The target was a MarR-family DNA-binding transcriptional regulator from Arthrobacter.

Target sequence: MASSADYVPFVLLLRQLQLTSGNLRAGIAKELGVSMAELNALSHAADQEGLTPKKLSELMDLTTGSMTTMIDRLERSGLLVRQPHPTDRRSIRLALTPGGRQAMRWVNRLYLDAVIAAFNATPDSDLAAQTEFIEALSASLDASTPKGSAG

Starting minibinder sequence: MKEIETYAKAIKLNIKIYLLMKKTAEKKGKELTEEEKKEFKKDLKEIIELYKKAKKKEKKKEKKKK

Predicted starting complex, target first:
């Protein structure tokens, strides 16, 4: 089994990947005329049915005021809309507009193309094995996340 | 901001993104799938309908003020 020091180059590559992904998202945000935070909010709306403003603020670690301002900007841009919640009429849900749906299809296409190209460039890679590893790493990072100083 | 302006921006953005998707596919020697084309047409039609409703609503509002 490898020592802890043997994993350090891999950890550094994870940080580099995070920066590279950020560059891609920044380019997408620029083309769409939105902030990075706004693009992230659109991504959450694409991934979750019945997304509420409260859940979005929890996912993004935003204050209610900041989240409200961001949602207002996205509505004015024609990318997101507030609607009555489908199962609780007293609640508001966030939904992608047709423009928002098309934006997220483009984002997904760009990510898909990049992943396919990476596998083509590394023909010995196994998609199932890589998927399993990413799942395990994500779970481990989540488990390692501090809950906050109040505890 | 007025609904008319919002939907006009959405129409322009929808078309821009579609062209970006076509360009991306073209660079890889491919075309958009029939599903992608179908979804674009469906979404664009929906935005145009919303735009028309907003314009009709604004005309009624202006007549009431007079």
């Amino acid at each position: 089994m490898a020592s802890s020091a043997d994993y350090v180059p891999f950890v550094l590559l994870l940080r580099q990947l995070q920066l590279t992904s950020g560059n891609l998202r920044a380019g997408i945000a620029k083309e769409l005329g939105v902030s990075m935070a706004e693009l992230n909010a659109l991504s959450h709306a694409a991934d979750q049915e019945g997304l509420t403003p409260k859940k979005l603020s929890e996912l993004m670690d935003l204050t209610t005021g900041s989240m409200t301002t961001m949602i207002d900007r996205l509505e004015r841009s024609g990318l997101l809309v507030r609607q009555p919640h489908p199962t609780d009429r007293r609640s508001i849900r966030l939904a992608l507009t047709p423009g928002g749906r098309q934006a997220m299809r483009w984002v997904n296409r760009l990510y898909l193309d990049a992943v396919i190209a990476a596998f083509n460039a590394t023909p010995d890679s196994d998609l199932a094995a890589q998927t399993e590893f990413i799942e395990a790493l994500s779970a481990s990072l989540d488990a390692s996340t501090p809950k906050g100083s109040a505890g | 901001m007025k609904e008319i302006e919002t939907y006009a921006k959405a129409i322009k953005l929808n078309i821009k993104i579609y062209l970006l998707m076509k360009k991306t596919a073209e660079k890889k020697g491919k075309e958009l799938t029939e599903e992608e084309k179908k979804e674009f047409k469906k979404d664009l039609k929906e935005i145009i309908e919303l735009y028309k409703k907003a314009k009709k609503k604004e005309k009624k509002k202006e007549k009431k003020k007079k």

All structures and effects on binding described here came from computational prediction, not from experiment.

The first step, Thr6Ile + Leu13Ala + Met21Gln, was predicted to be tolerated, with no real change, and the starting design remained the template. That design had no reliable binding pose, so there were no earlier contacts to compare. In the variant, the binder's first helix placed Ile6 against target Val81 and Ala13 against target Gly78, while Gln21 hydrogen-bonded to target Gln102 and rested on Trp106.

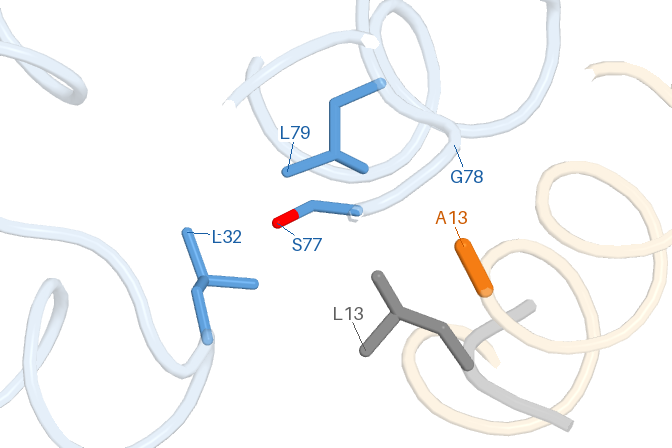
Leu13Ala near target Leu32, Ser77, Gly78 and Leu79, with the old side chain gray, the new one orange and target residues blue. Here and below, any dashes link polar atoms that lie close in one sampled model; a bond that most other predictions lack is treated as absent in the text.

Glu3Lys + Asn14Val was predicted to be advantageous and became the template. Lys3 found no lasting partner, and Val14 only grazed target Pro98, Gly99 and Gln102. Valine may have suited this spot better than a polar amide, but such sparse contacts did not explain the gain.

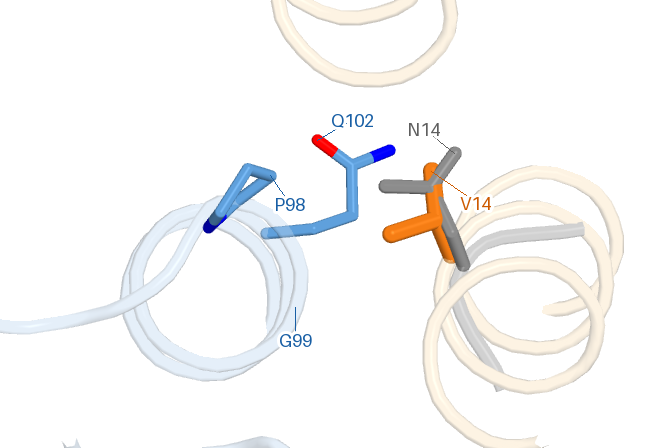
Asn14Val beside target Pro98, Gly99 and Gln102.

Leu20Met + Asp43Asn + Glu46Met was predicted to be severely damaging, and the template was kept. Leu20 had lain against target Trp106. On the binder's second helix, Asp43 and Glu46 had both touched target Pro98 and formed salt bridges to Arg101, with Asp43 also reaching Arg105. The variant had no dependable pose, perhaps because both acids facing this basic patch were removed together.

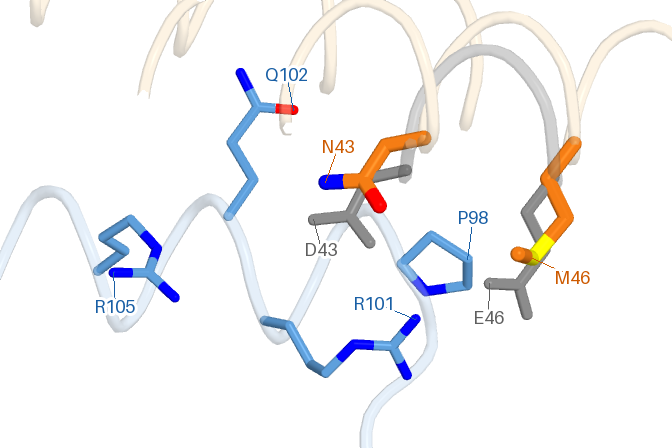
Asp43Asn and Glu46Met near target Pro98, Arg101, Gln102 and Arg105.

A large advantage was predicted for Thr24Ser + Lys30Arg + Ile47Ala, which became the new template. In the binder's loop, Arg30 formed a salt bridge with target Asp113 where lysine had no steady partner, although it also approached the like-charged Arg109. Ser24, like the threonine, was marginal to the interface. Ala47 kept the isoleucine's contact with target Pro98 using less bulk, possibly letting the helix sit closer. Elsewhere, binder Lys3 and Thr6 engaged target Val81 and Glu75 respectively, while binder Lys16 lost its salt bridge to Glu31. No single replacement could be credited.

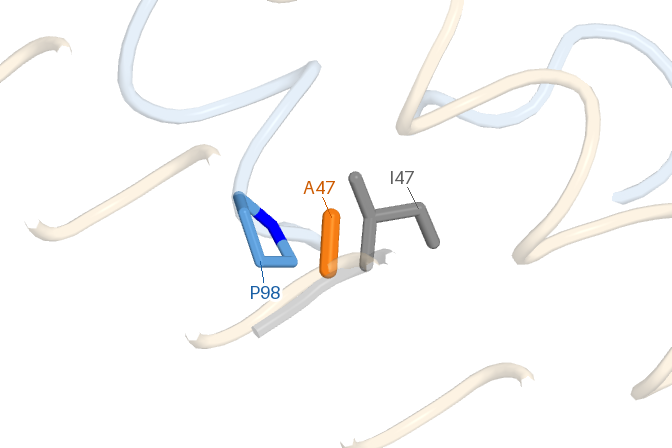
Ile47Ala beside target Pro98.

The next step, Lys9Asn + Glu39Phe + Asp43Asn, was predicted to be advantageous and was carried forward. Asn9 preserved the lysine's hydrogen bond to the backbone of target Arg76 but no longer touched Ser77. Phe39 gave up a salt bridge with target Arg105 and spread across Arg101, Gln102 and Arg105, whose aliphatic stems can support a ring. Asn43 exchanged its salt bridges for hydrogen bonds to target Arg101, Gln102 and the Pro98 backbone, as an amide can both donate and accept. Asp43Asn had also appeared in a damaging step, so its effect probably depended on context, such as the retention here of binder Glu46.

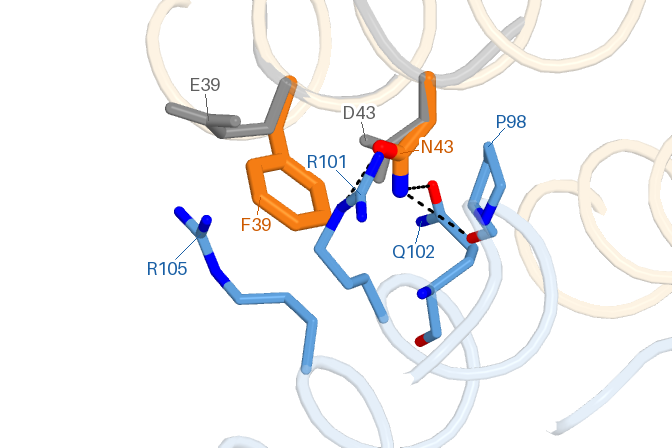
Asp43Asn and Glu39Phe facing target Pro98, Arg101, Gln102 and Arg105.

Thr6Ile + Ala10Ser + Met21Gln was predicted to be tolerated without benefit, leaving the template unchanged. Ile6 lost the threonine's hydrogen bond to the backbone of target Glu75 but added contact with Val81. Ser10 traded packing on target Gly78 for hydrogen bonds to Thr97 and the Gly99 backbone. Gln21 stayed on target Trp106, as methionine had, and bonded to Gln102. Gains and losses may have cancelled.

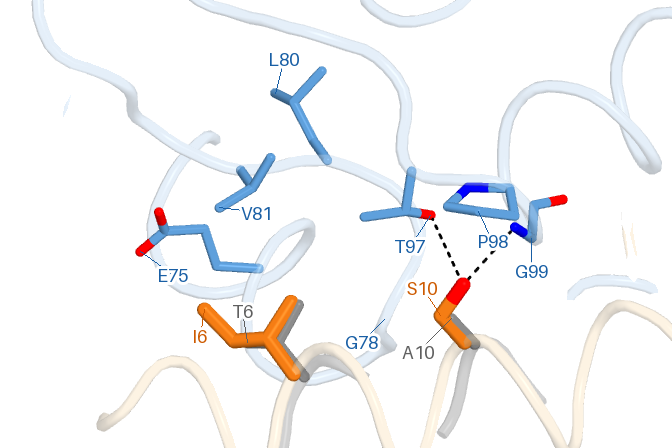
Thr6Ile and Ala10Ser near target Glu75, Gly78, Val81, Thr97 and Gly99.

Heavy damage was predicted for Glu5Lys + Thr6Leu + Met21Lys, and it was discarded. Lys5 lost the glutamate's faint contact with target Arg76. Leu6 lay against target Glu75, Gly78 and Val81 without the threonine's hydrogen bond, but the tolerated isoleucine had lacked that too. A likelier cause was Lys21, which remained on target Trp106 but brought positive charge close to Arg105.

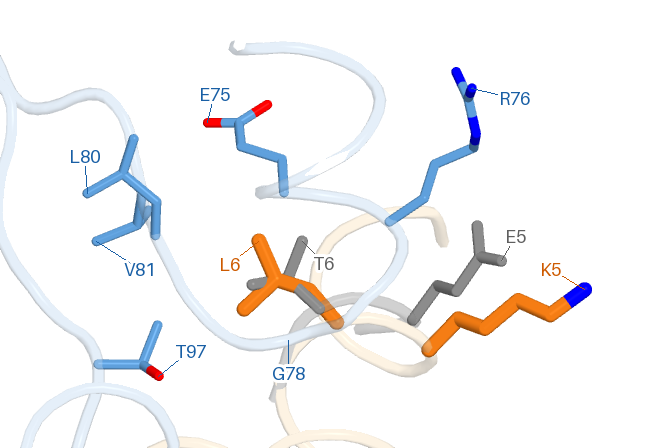
Thr6Leu and Glu5Lys near target Glu75, Arg76, Gly78 and Val81.

Phe39Val + Ala47Leu + Leu50Phe was predicted to be strongly damaging and was not adopted. Val39 retained only target Arg105 from the surface that phenylalanine had covered. Leu47 and Phe50 still met target Pro98, but their added bulk may have displaced the binder, since its distant Lys3 and Thr6 lost hydrogen bonds to the target backbone.

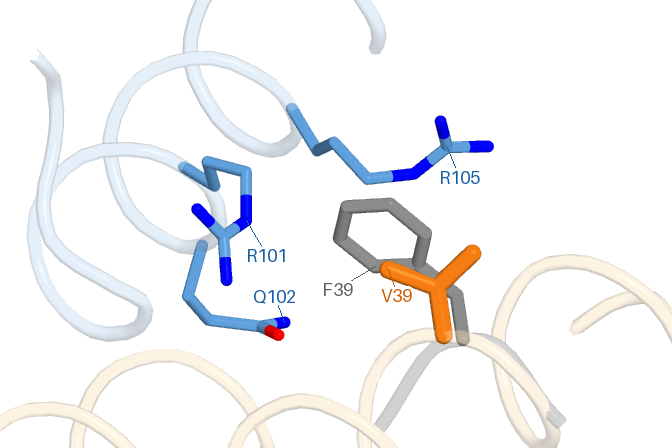
Phe39Val facing target Arg101, Gln102 and Arg105.

With Glu5Ile + Lys28Tyr + Leu50Tyr, the prediction was for a tolerated, essentially neutral change, and the template stood. Position 5 still only brushed target Arg76. Tyr28 substituted packing on target Asp113 and Ala117 for the lysine's salt bridge to Asp113. Tyr50 took over the leucine's contact with target Pro98, suggesting that a ring at position 50 had not by itself caused the preceding loss.

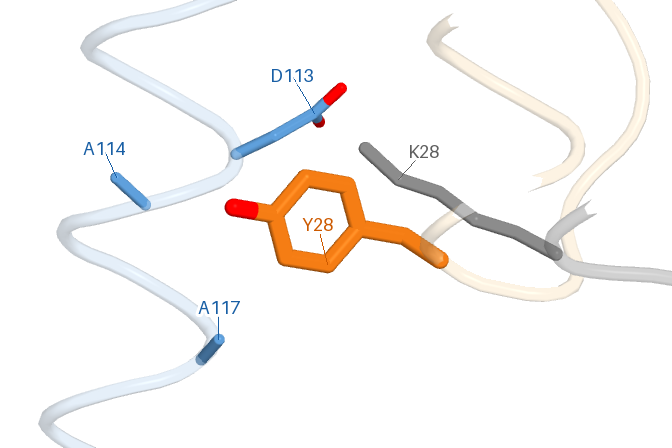
Lys28Tyr beside target Asp113, Ala114 and Ala117.

Ile17Arg + Glu36Ala + Asn43Met was predicted to be damaging and was rejected. Ile17 had nestled among target Leu32, Gln102, Ala103 and Trp106, a largely nonpolar site ill suited to a charge. Arg17 kept only Trp106 of these and paired with target Glu31. Ala36 lost the salt bridge to target Arg109, and Met43 left target Pro98 and Arg101 to lie on Gln102, Arg105 and Trp106. The binder adopted a different pose, so these new contacts reflected more than local adjustments.

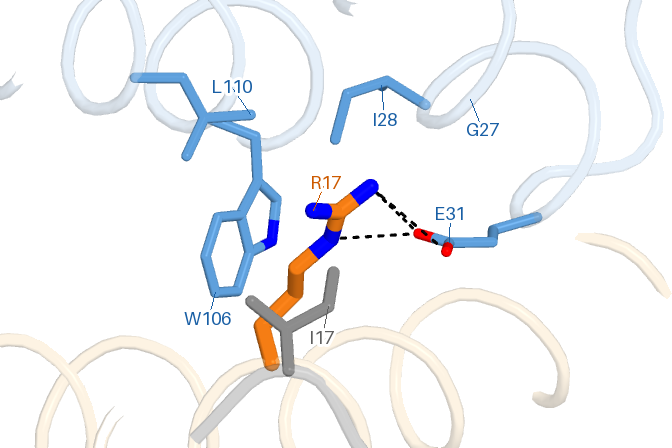
Ile17Arg near target Glu31, Trp106 and Leu110, with the old binder laid onto the new pose.

The step Lys3Ile + Asn43Ser + Leu50Gly was also predicted to be damaging and was set aside. Lys3 had rested on target Val81 and bonded to the Arg82 backbone, whereas Ile3 merely skimmed Val81. The shorter Ser43 kept only the hydrogen bond to target Gln102, and Gly50 lost contact with target Pro98. Glycine may also have destabilized the helix.

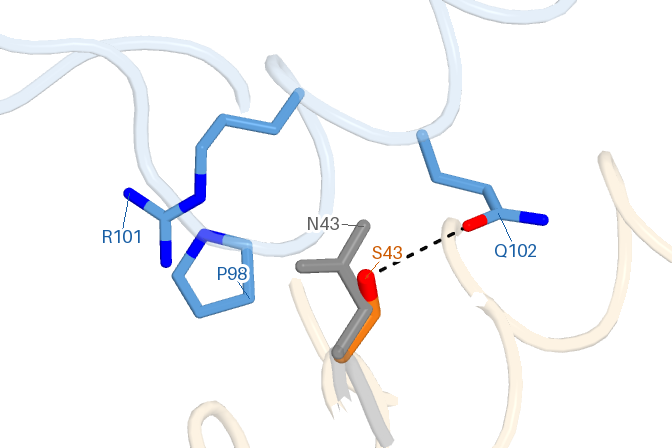
Asn43Ser near target Pro98, Arg101 and Gln102.

Met21Trp + Asn43Ile + Ala47Leu was predicted to be very damaging, so the template was retained. Trp21 extended the methionine's contact with target Trp106 to Arg105 and Arg109. Ile43 lay against target Pro98 and Gln102 but could not make the amide's hydrogen bonds, and Leu47 again put bulk against Pro98. The broader nonpolar contact apparently did not compensate for lost polar bonds and possible crowding.

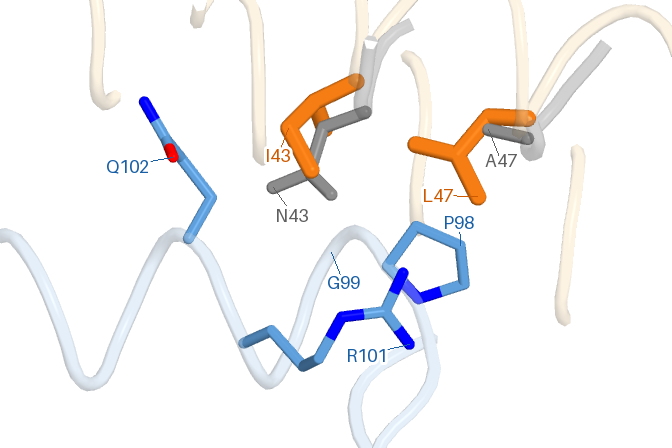
Asn43Ile and Ala47Leu near target Pro98, Gly99, Arg101 and Gln102.

Damage was predicted for Tyr7Ile + Glu46Ala, which was dropped. Tyr7 had only lightly touched target Val81 and Thr97, whereas Glu46 had packed against target Pro98 and paired with Arg101. Neither new side chain held a contact, and binder Lys3 also disengaged. Together with the earlier step containing Glu46Met, this suggested a role for the acid, though neither step isolated it.

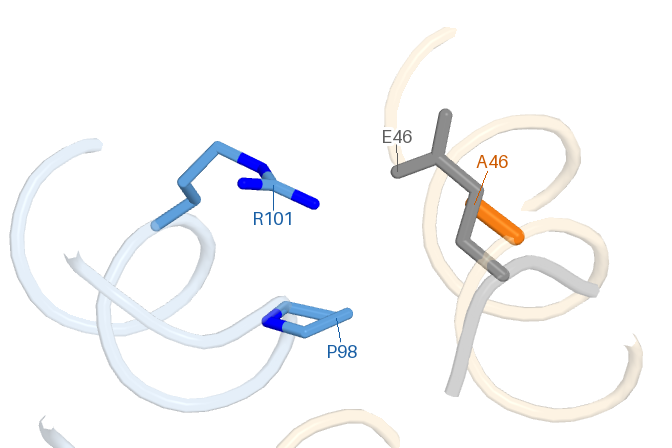
Glu46Ala near target Pro98 and Arg101.

Leu13Asn + Asn43Asp + Ala47Ile was predicted to be highly damaging and went no further. Asn13 kept the leucine's contact with target Leu79, lost Gly78 and bonded to the Ser77 backbone. The other replacements restored starting residues. Asp43 regained salt bridges to target Arg101 and Arg105 at the expense of the amide's hydrogen bonds, and Ile47 met Pro98 as alanine had. Binder Val14 and Phe39 both lost contact with target Gln102, consistent with a poorer fit around position 47.

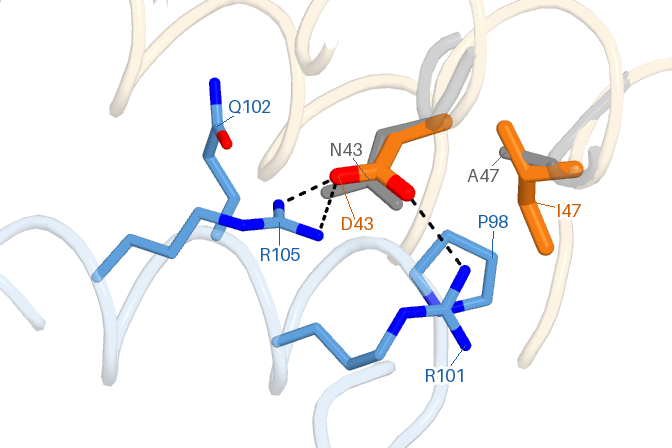
Asn43Asp and Ala47Ile facing target Pro98, Arg101, Gln102 and Arg105.

Leu20Asp + Met21Phe + Lys28Thr, predicted to be damaging, did not displace the template. Asp20 still touched target Trp106, as leucine had, but placed a negative charge near Glu31, a plausible source of repulsion. Phe21 widened its position's contact from target Trp106 to include Arg105 and Arg109. Thr28 lost the salt bridge to target Asp113 without the packing that tyrosine had offered.

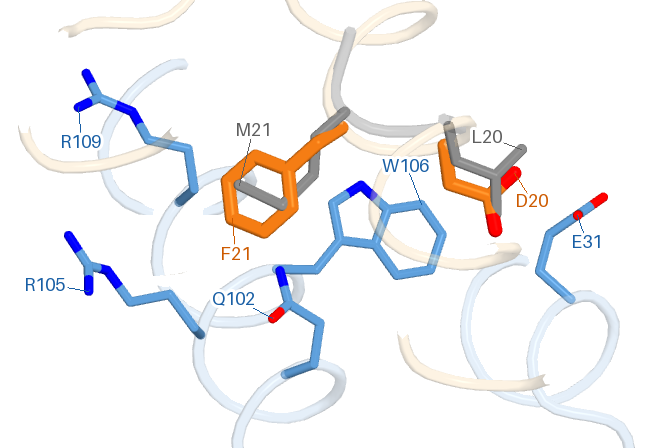
Met21Phe and Leu20Asp near target Glu31, Arg105, Trp106 and Arg109.

Glu5Phe + Ala10Gly was predicted to be damaging and was not kept. Phe5 lost the weak contact with target Arg76 and found no other. Ala10 had fitted against target Gly78, whereas Gly10 scarcely reached Gly78 or Gly99. Since serine had been tolerated, position 10 probably needed a small side chain, for packing or for helix stability.

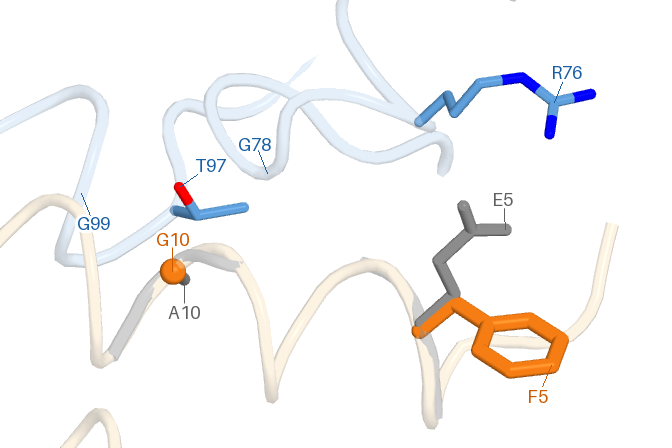
Ala10Gly and Glu5Phe near target Arg76, Gly78, Thr97 and Gly99.

The best design overall was therefore the template from the fifth step, carrying Glu3Lys + Lys9Asn + Asn14Val + Thr24Ser + Lys30Arg + Glu39Phe + Asp43Asn + Ile47Ala. It had a confidently modelled interface and a large predicted advantage over the start.

Final sequence: MKKIETYANAIKLVIKIYLLMKKSAEKKGRELTEEEKKFFKKNLKEAIELYKKAKKKEKKKEKKKK

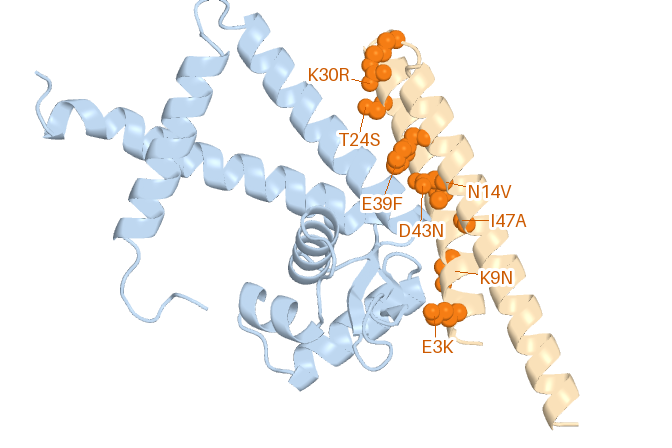
The whole final complex, with the target pale blue, the binder pale orange and side chains differing from the start as orange spheres.

Although replacements were always made in groups, the predictions favored a consistent pattern. On the binder's first helix, nonpolar Ile17 and Leu20 covered the target surface around Trp106, joined by methionine or glutamine at position 21. Leu13 and a small Ala10 or Ser10 lay by the target's Gly78 loop, Val14 met target Pro98 and Gln102, and Lys3, Thr6 and Asn9 bonded to the target backbone. On the second helix, the predictions favored an aromatic Phe39, an amide at 43, an acid at 46, a small Ala47, and leucine or tyrosine at 50, arranged around target Pro98, Arg101, Gln102 and Arg105. At the edge, binder Lys28 and Arg30 paired with target Asp113, and binder Glu36 with target Arg109. The predictions disfavored binders with charges at 17, 20 or 21, large rings at 21, bulk at 47, glycine at 10 or 50, or loss of the hydrogen bonds of Asn43.